Fitting a nanobody to a putative Se/S carrier protein-like domain

How can a binder grip a surface where oily and charged groups lie side by side? Covering the former releases water, while covering the latter is costly unless they find polar partners. The target, a putative Se/S carrier protein-like domain-containing protein from Proteinivoraceae (possibly just one domain of it), poses this problem along a strand running from E66 to N70 and a neighboring helix bearing I55, E59 and E60. All structures and binding effects here are computed, not measured.

Target sequence: MGIIITFHTTYDSLKGETVLINAGLEIKIRPIPRHISSDCGLGIEGKIEDKDKIIEVLEENGVEYEGIYNLER

Starting nanobody: QVQLQESGGGLVQAGGSLRLSCAASGNTFSIDAMGWYRQAPGKEREFVASIRSDGGTRYADSVKGRFTISRDNAKNTVYLQMNSLKPEDTAVYYCAVRREGPDEDHIYKRYWGQGTQVTVSS

The two are predicted to dock like this:
């Protein structure tokens, strides 16, 4: 059961990846599925059970993100 | 869509106070969290403070004890009371909100204001 975090820029996604890895979260950077966004770009896939921690880490580190989506839907 | 309107910025002397406001309009049902970020020239945007719908607050270490975040749920407005201002607080301050998504595929959406300038002179 997975989620994807979307970002406005590639820079934001890479910063997000760095802070999440440093926090010990299991994530991977990947292309955003077409049904979630018509824009080309990278997102971060994570576990649904980590959602609250992922949000906390991103927001505490000032990482600008656009949204969070369910992958299996 | 959520639209955000910041106000309350300006020029103030060191040691002074300002109160920032950010009103959310549009599709404001289910706003989960509201917060403030800032960006000084030549620096990356940084977290300042956030407040969740349950009332939980968080602050950056650099502003703890000086800044207070609050929200008025009836007006969908978040405030940032900034006391004991320092020249280092000079930045464009941005309001941000996290809203629950409109359907089961969209867990959260994040929206940003255009920013308000705060300038602290020594």
């Amino acid at each position: 059961m997975g989620i994807i975090i979307t970002f406005h820029t590639t820079y934001d996604s890479l910063k997000g990846e760095t802070v999440l890895i440093n926090a010990g979260l299991e994530i991977k950077i990947r292309p955003i599925p077409r049904h979630i966004s018509s824009d080309c770009g990278l997102g971060i896939e994570g576990k649904i059970e980590d959602k609250d921690k992922i949000i906390e880490v991103l927001e505490e580190n000032g990482v600008e993100y656009e949204g969070i989506y369910n992958l299996e839907r | 869509q959520v639209q955000l309107q910041e106000s309350g910025g300006g020029l103030v002397q060191a040691g002074g106070s300002l109160r920032l406001s950010c009103a959310a309009s549009g599709n404001t049902f289910s706003i989960d969290a509201m917060g403030w970020y800032r960006q000084a020239p030549g620096k990356e945007r940084e977290f300042v403070a956030s407040i969740r719908s349950d009332g939980g607050t968080r602050y950056a270490d650099s502003v703890k004890g000086r800044f207070t975040i609050s929200r008025d749920n009836a007006k969908n407005t978040v405030y940032l009371q900034m006391n004991s201002l320092k020249p280092e607080d000079t930045a464009v301050y941005y309001c941000a909100v996290r809203r629950e998504g409109p359907d089961e595929d969209h867990i959260y959406k994040r929206y940003w204001g255009q920013g308000t300038q705060v300038t602290v002179s020594s």

Residues are numbered sequentially along each chain, without an antibody numbering scheme. At the start, the binder's CDR3 loop makes backbone hydrogen bonds to the target's strand, while its CDR2 and framework add salt bridges and nonpolar contacts. Every swap is in the binder, and each round is made from and compared with the best design so far.

Problem. Round 1 makes the swap H106V in CDR3. What happens?

Solution. The swap is predicted to boost binding and is kept. Histidine and valine both lie against the target's Y69, so the contacts alone do not explain the gain. Valine is less polar and favors an extended backbone, which may suit a loop pairing with a strand.

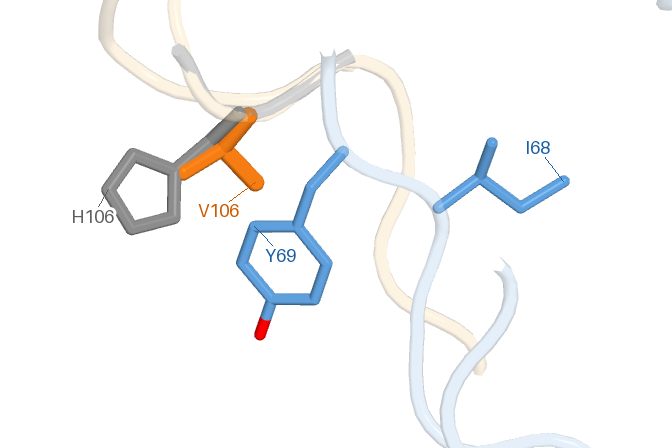
H106V beside the target's I68 and Y69, with the old side chain gray, the new one orange and target residues blue. Here and below, any dashes link polar atoms that lie close in one sampled model; some don't hold up in repeat predictions, and the text doesn't count them.

Problem. Round 2 tries I107V, one position along CDR3. How does it compare?

Solution. It is inferior by the score and is dropped. Valine retains the backbone hydrogen bond to the target's I68 and the contacts with I68, Y69 and N70, but loses isoleucine's reach to K51. Being a carbon smaller, it probably fills this spot less well.

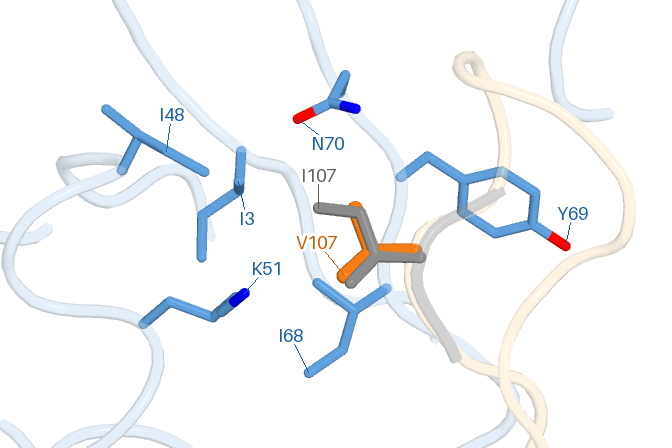
I107V among the target's I3, K51, I68, Y69 and N70.

Problem. Round 3 combines R58T in CDR2 with R98L, E104S and K109T in CDR3. What is the effect?

Solution. The set is predicted to diminish binding greatly and is discarded. The binder's R58, R98 and K109 had formed salt bridges with the target's E60, E59 and E66, respectively, and E104 a backbone hydrogen bond to N70. The variant cannot be placed reliably, so its contacts are unknown. Removing so much positive charge opposite an acidic surface is a plausible cause.

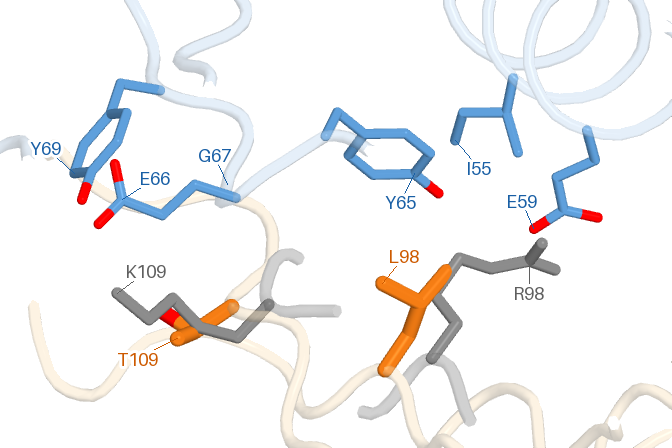
R98L and K109T near the target's I55, E59, E66 and Y69.

Problem. What follows from R58Y, R98P, I107F and Y108I in round 4?

Solution. The variant is far inferior by the score and is set aside, with no dependable model of the complex. The arginines that paired with the target's E60 and E59 are gone, and proline restricts the backbone. The binder's I107 and Y108, which both hydrogen-bonded to the target's I68, also change shape. No single swap can be blamed.

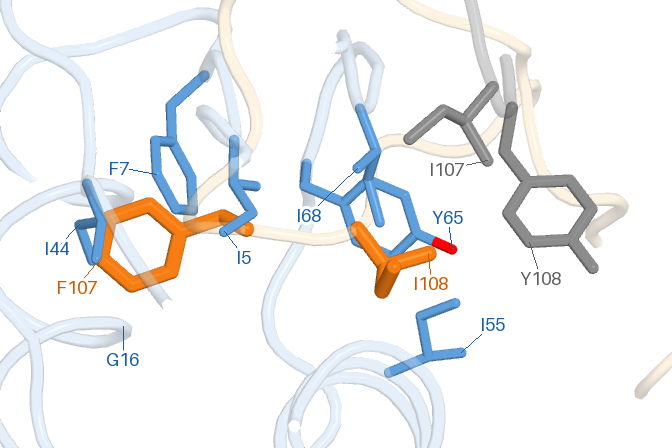
I107F and Y108I, laid onto the earlier design's pose, near the target's I55, Y65 and I68.

Problem. Round 5 pairs Y108E with K109R in CDR3. How does the design fare?

Solution. The pair is predicted to diminish binding sharply and is not kept; its position on the target becomes uncertain. The binder's Y108 had covered the target's I55 and I68, oily partners that offer glutamate no compensation for shedding water. That seems likelier to hurt than K109R, which preserves the charge facing the target's E66, but the two are not tested apart.

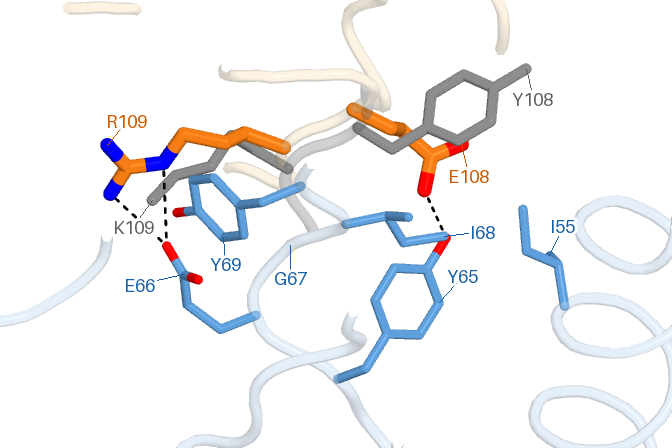
Y108E and K109R beside the target's I55, E66, I68 and Y69.

Problem. Round 6 introduces R98K, D105Y, Y108L and K109W, all in CDR3. Where does this leave the design?

Solution. It is far inferior by the score, lacks a trustworthy binding arrangement and is dropped. Tryptophan cannot reproduce K109's salt bridge with the target's E66, and leucine lacks the broad ring that lay over the target's I55 and I68. Lysine at 98 keeps the charge but shortens its reach. Any of these, or the bulkier residue at 105, might contribute.

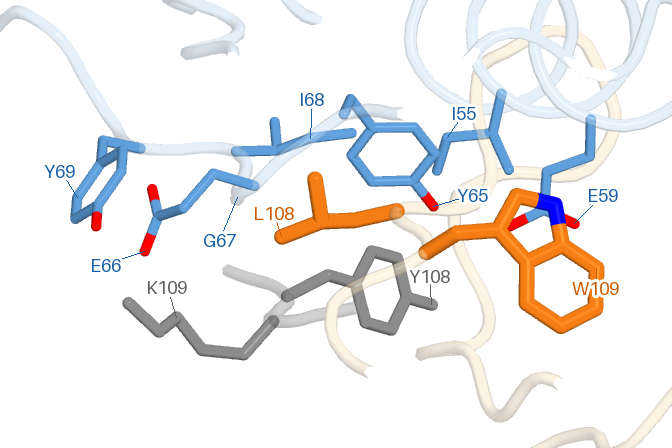
Y108L and K109W, laid onto the earlier design's pose, near the target's I55, E66, I68 and Y69.

Problem. Round 7 tests V106I with I107L. What changes?

Solution. The result is about level by the score, so the best design so far stands. Isoleucine at 106 still meets the target's Y69, and leucine at 107 keeps the backbone bond to the target's I68. Position 107 loses the target's K51, as it did with valine, but here the binder's Y108 takes up that contact, perhaps compensating.

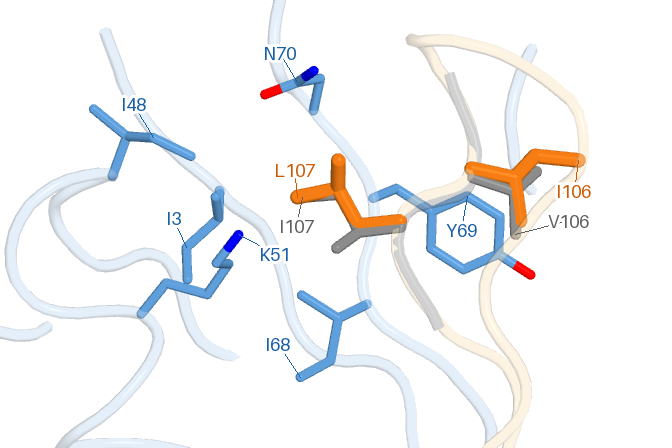
I107L and V106I near the target's K51, I68, Y69 and N70.

Problem. In round 8, what do R58Y and K109W do together?

Solution. They are predicted to diminish binding severely and are left behind. No reliable complex emerges. Aromatic rings replace the charges that paired with the target's E60 and E66, so lost charge pairing, added bulk or both could be responsible.

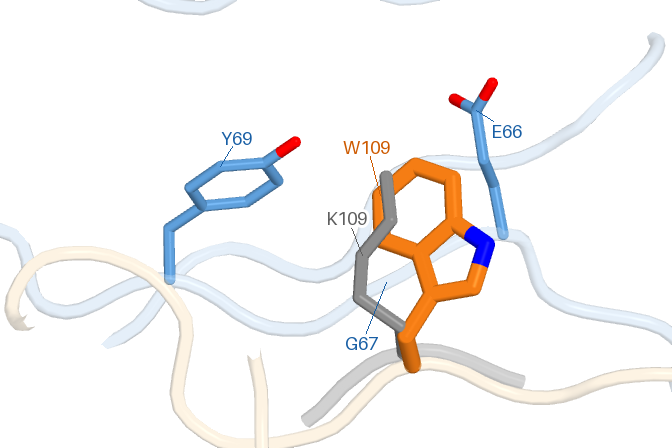
K109W beside the target's E66, G67 and Y69.

Problem. Round 9 couples D105R with I107L in CDR3. What is the outcome?

Solution. The pair is superior by the score, and both swaps carry forward. Position 105 keeps its backbone hydrogen bond with the target's N70. Leucine behaves as in round 7, with the binder's Y108 again picking up the target's K51. That round's unchanged result hints that arginine helps, perhaps by making the loop less negative against an acidic target, but neither swap is isolated and no new salt bridge appears.

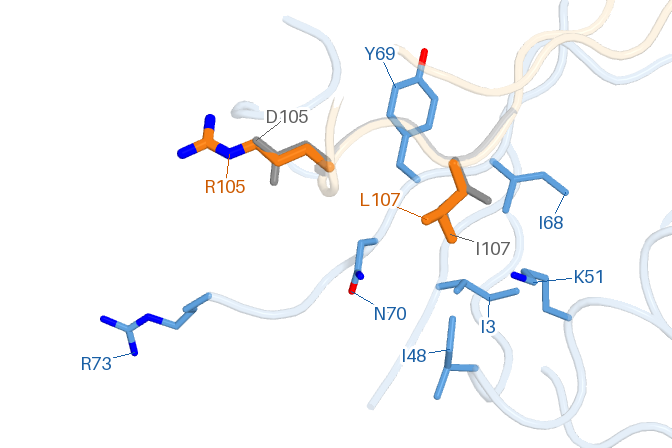
I107L and D105R near the target's K51, I68, N70 and R73.

Problem. How do Y108Q and R110I, both in CDR3, perform in round 10?

Solution. They are far inferior by the score and are rejected. Backbone bonds to the target's I68 and E66 survive. However, glutamine puts a polar amide against the target's I55 and I68 and cedes the K51 contact to the binder's L107. Isoleucine at 110 gives up the salt bridge with the target's E59, and framework Y37 loses its hydrogen bond to that residue's backbone. Backbone pairing alone appears insufficient.

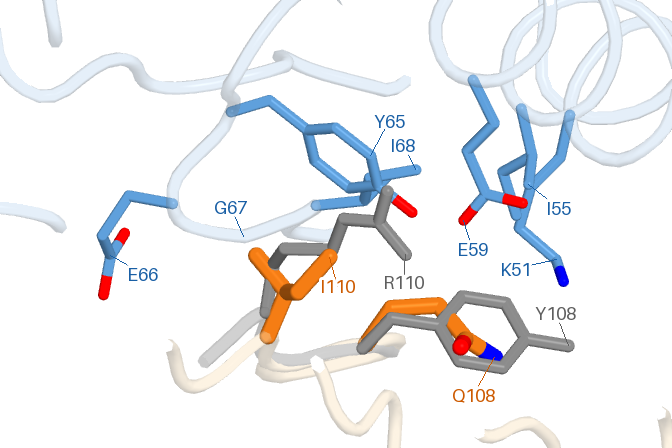
Y108Q and R110I near the target's K51, I55, E59, Y65 and I68.

Problem. Round 11 shortens an acidic CDR3 side chain with E104D. Does it matter?

Solution. Predicted binding is essentially unchanged, and E104 stays. Aspartate retains the backbone hydrogen bond to the target's N70 and adds a salt bridge with R73. That arginine ends the target chain and may be mobile and well hydrated, making the pairing worth little.

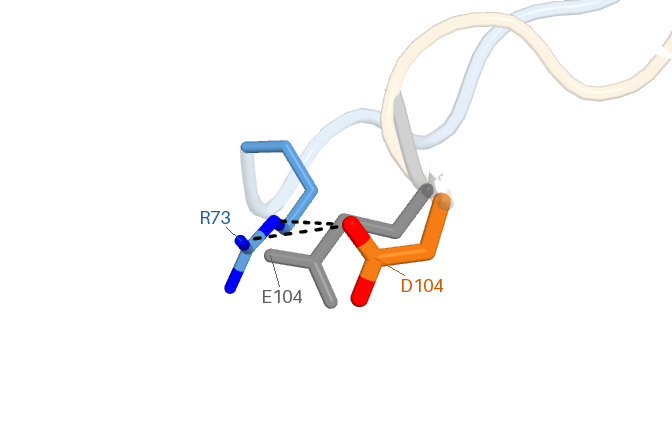
E104D beside the target's R73.

Problem. What does P102S, in CDR3, do in round 12?

Solution. It is roughly equal by the score and is not adopted. Neither proline nor serine stays in contact with the target, and any added loop flexibility seems to matter little.

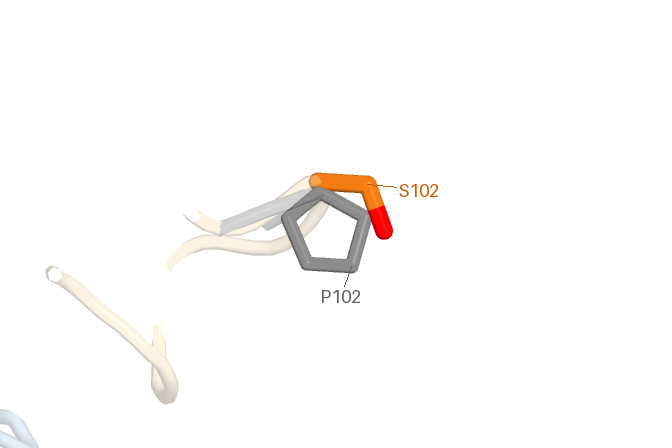
P102S, with no target residue close enough to draw.

Problem. Round 13 joins R98L to R105T. What results?

Solution. The swaps are predicted to diminish binding greatly and are discarded, with the binder's placement left in doubt. Its R98 had rested on the target's I55 while pairing with E59; leucine could supply only the nonpolar part. R105, whose backbone bonded to the target's N70, also loses its charge and may share responsibility.

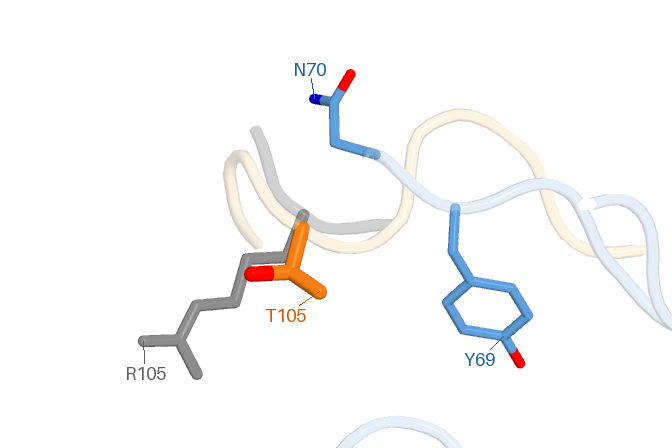
R105T beside the target's Y69 and N70.

Problem. Round 14 brings A33P in CDR1 together with R99Q, V106L and R110G in CDR3. How does the set compare?

Solution. It is predicted to boost binding, and all four swaps are kept. The binder's P33 just grazes the target's E59, position 99 still has no lasting contact, and L106 remains against the target's Y69. Glycine at 110 preserves the backbone bond to the target's E66 but surrenders the E59 salt bridge and Y65 contact. Elsewhere, the binder's E104 pairs with the target's R73 and W112 gains G62, while K109 lets go of E66 and Y69.

Removing a long side chain may let the loop settle differently, though no swap can take individual credit. The salt bridges of R110 and K109 are dispensable here, so their loss need not explain the earlier setbacks.

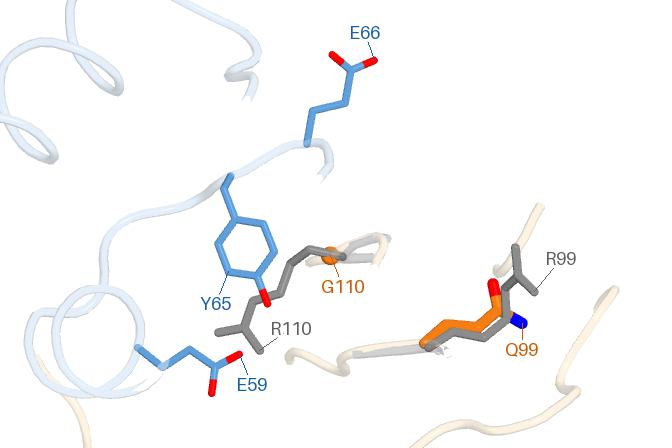
R110G and R99Q with the target's E59, Y65 and E66.

Problem. Round 15 applies P33H, R98K, R105G and L107R. What is the verdict?

Solution. The variant is far inferior by the score, yields no credible placement and is dropped. Arginine at 107 puts a charge where leucine lay against the target's I68 and Y69, close to the positive K51. Glycine may loosen the backbone that bonded to the target's N70, and the binder's R98 is replaced again. These effects cannot be separated.

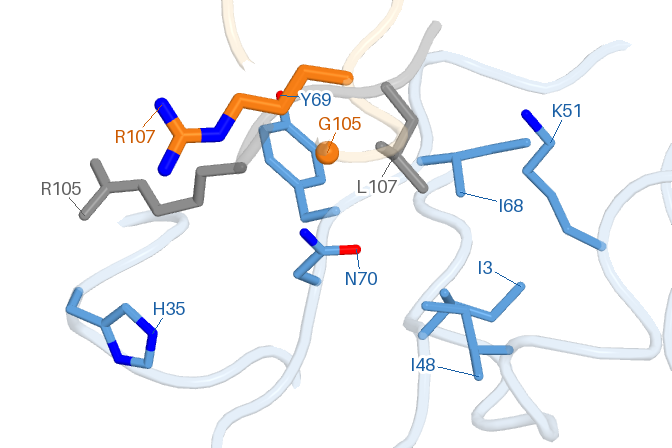
L107R and R105G near the target's I3, K51, I68, N70 and R73.

Problem. Round 16 makes the single swap R105V. What happens?

Solution. It is predicted to diminish binding, so arginine stays. Both residues make the backbone bond to the target's N70 and touch R73, leaving the difference unexplained by contacts. Arginine's length or positive charge may help, which would fit round 9.

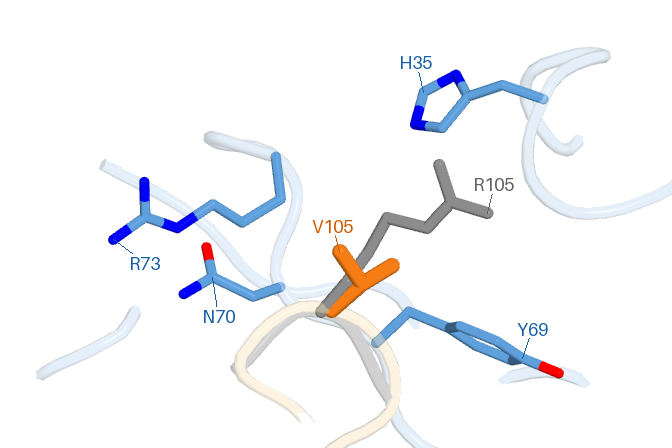
R105V near the target's H35, Y69, N70 and R73.

The best design overall comes from round 14. It carries A33P, R99Q, D105R, H106L, I107L and R110G, is far superior to the start by the score, and has a confidently predicted interface.

Final nanobody: QVQLQESGGGLVQAGGSLRLSCAASGNTFSIDPMGWYRQAPGKEREFVASIRSDGGTRYADSVKGRFTISRDNAKNTVYLQMNSLKPEDTAVYYCAVRQEGPDERLLYKGYWGQGTQVTVSS

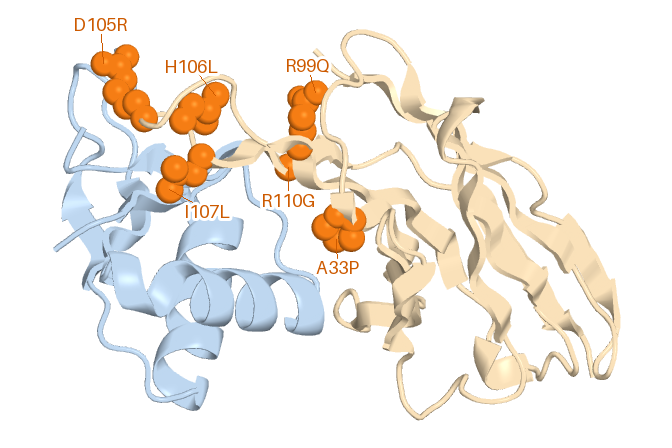
The whole final complex, with the target pale blue, the binder pale orange and side chains that differ from the start as orange spheres.

The predictions favor a CDR3 that pairs its backbone with the target's strand, joining binder positions 105, 107, 108 and 110 to N70, I68 and E66. They favor arginine over valine at 105, an aliphatic residue at 106 against the target's Y69, leucine or isoleucine at 107, and tyrosine at 108 over the target's K51 and I55. Glycine can suffice at 110, either acid serves at 104, and 102 accepts proline or serine.

Around this strand, the favored design keeps R98 and R58 opposite the target's E59 and E60. Its framework, never varied, pairs E44 with the target's Y11 and K15 and R45 with E64, while Y37, F47 and W112 cover the target from E59 to E64. The predictions argue against shrinking 107 to valine, and against replacing R58, R98, Y108 or K109, although those four were only ever changed alongside other residues.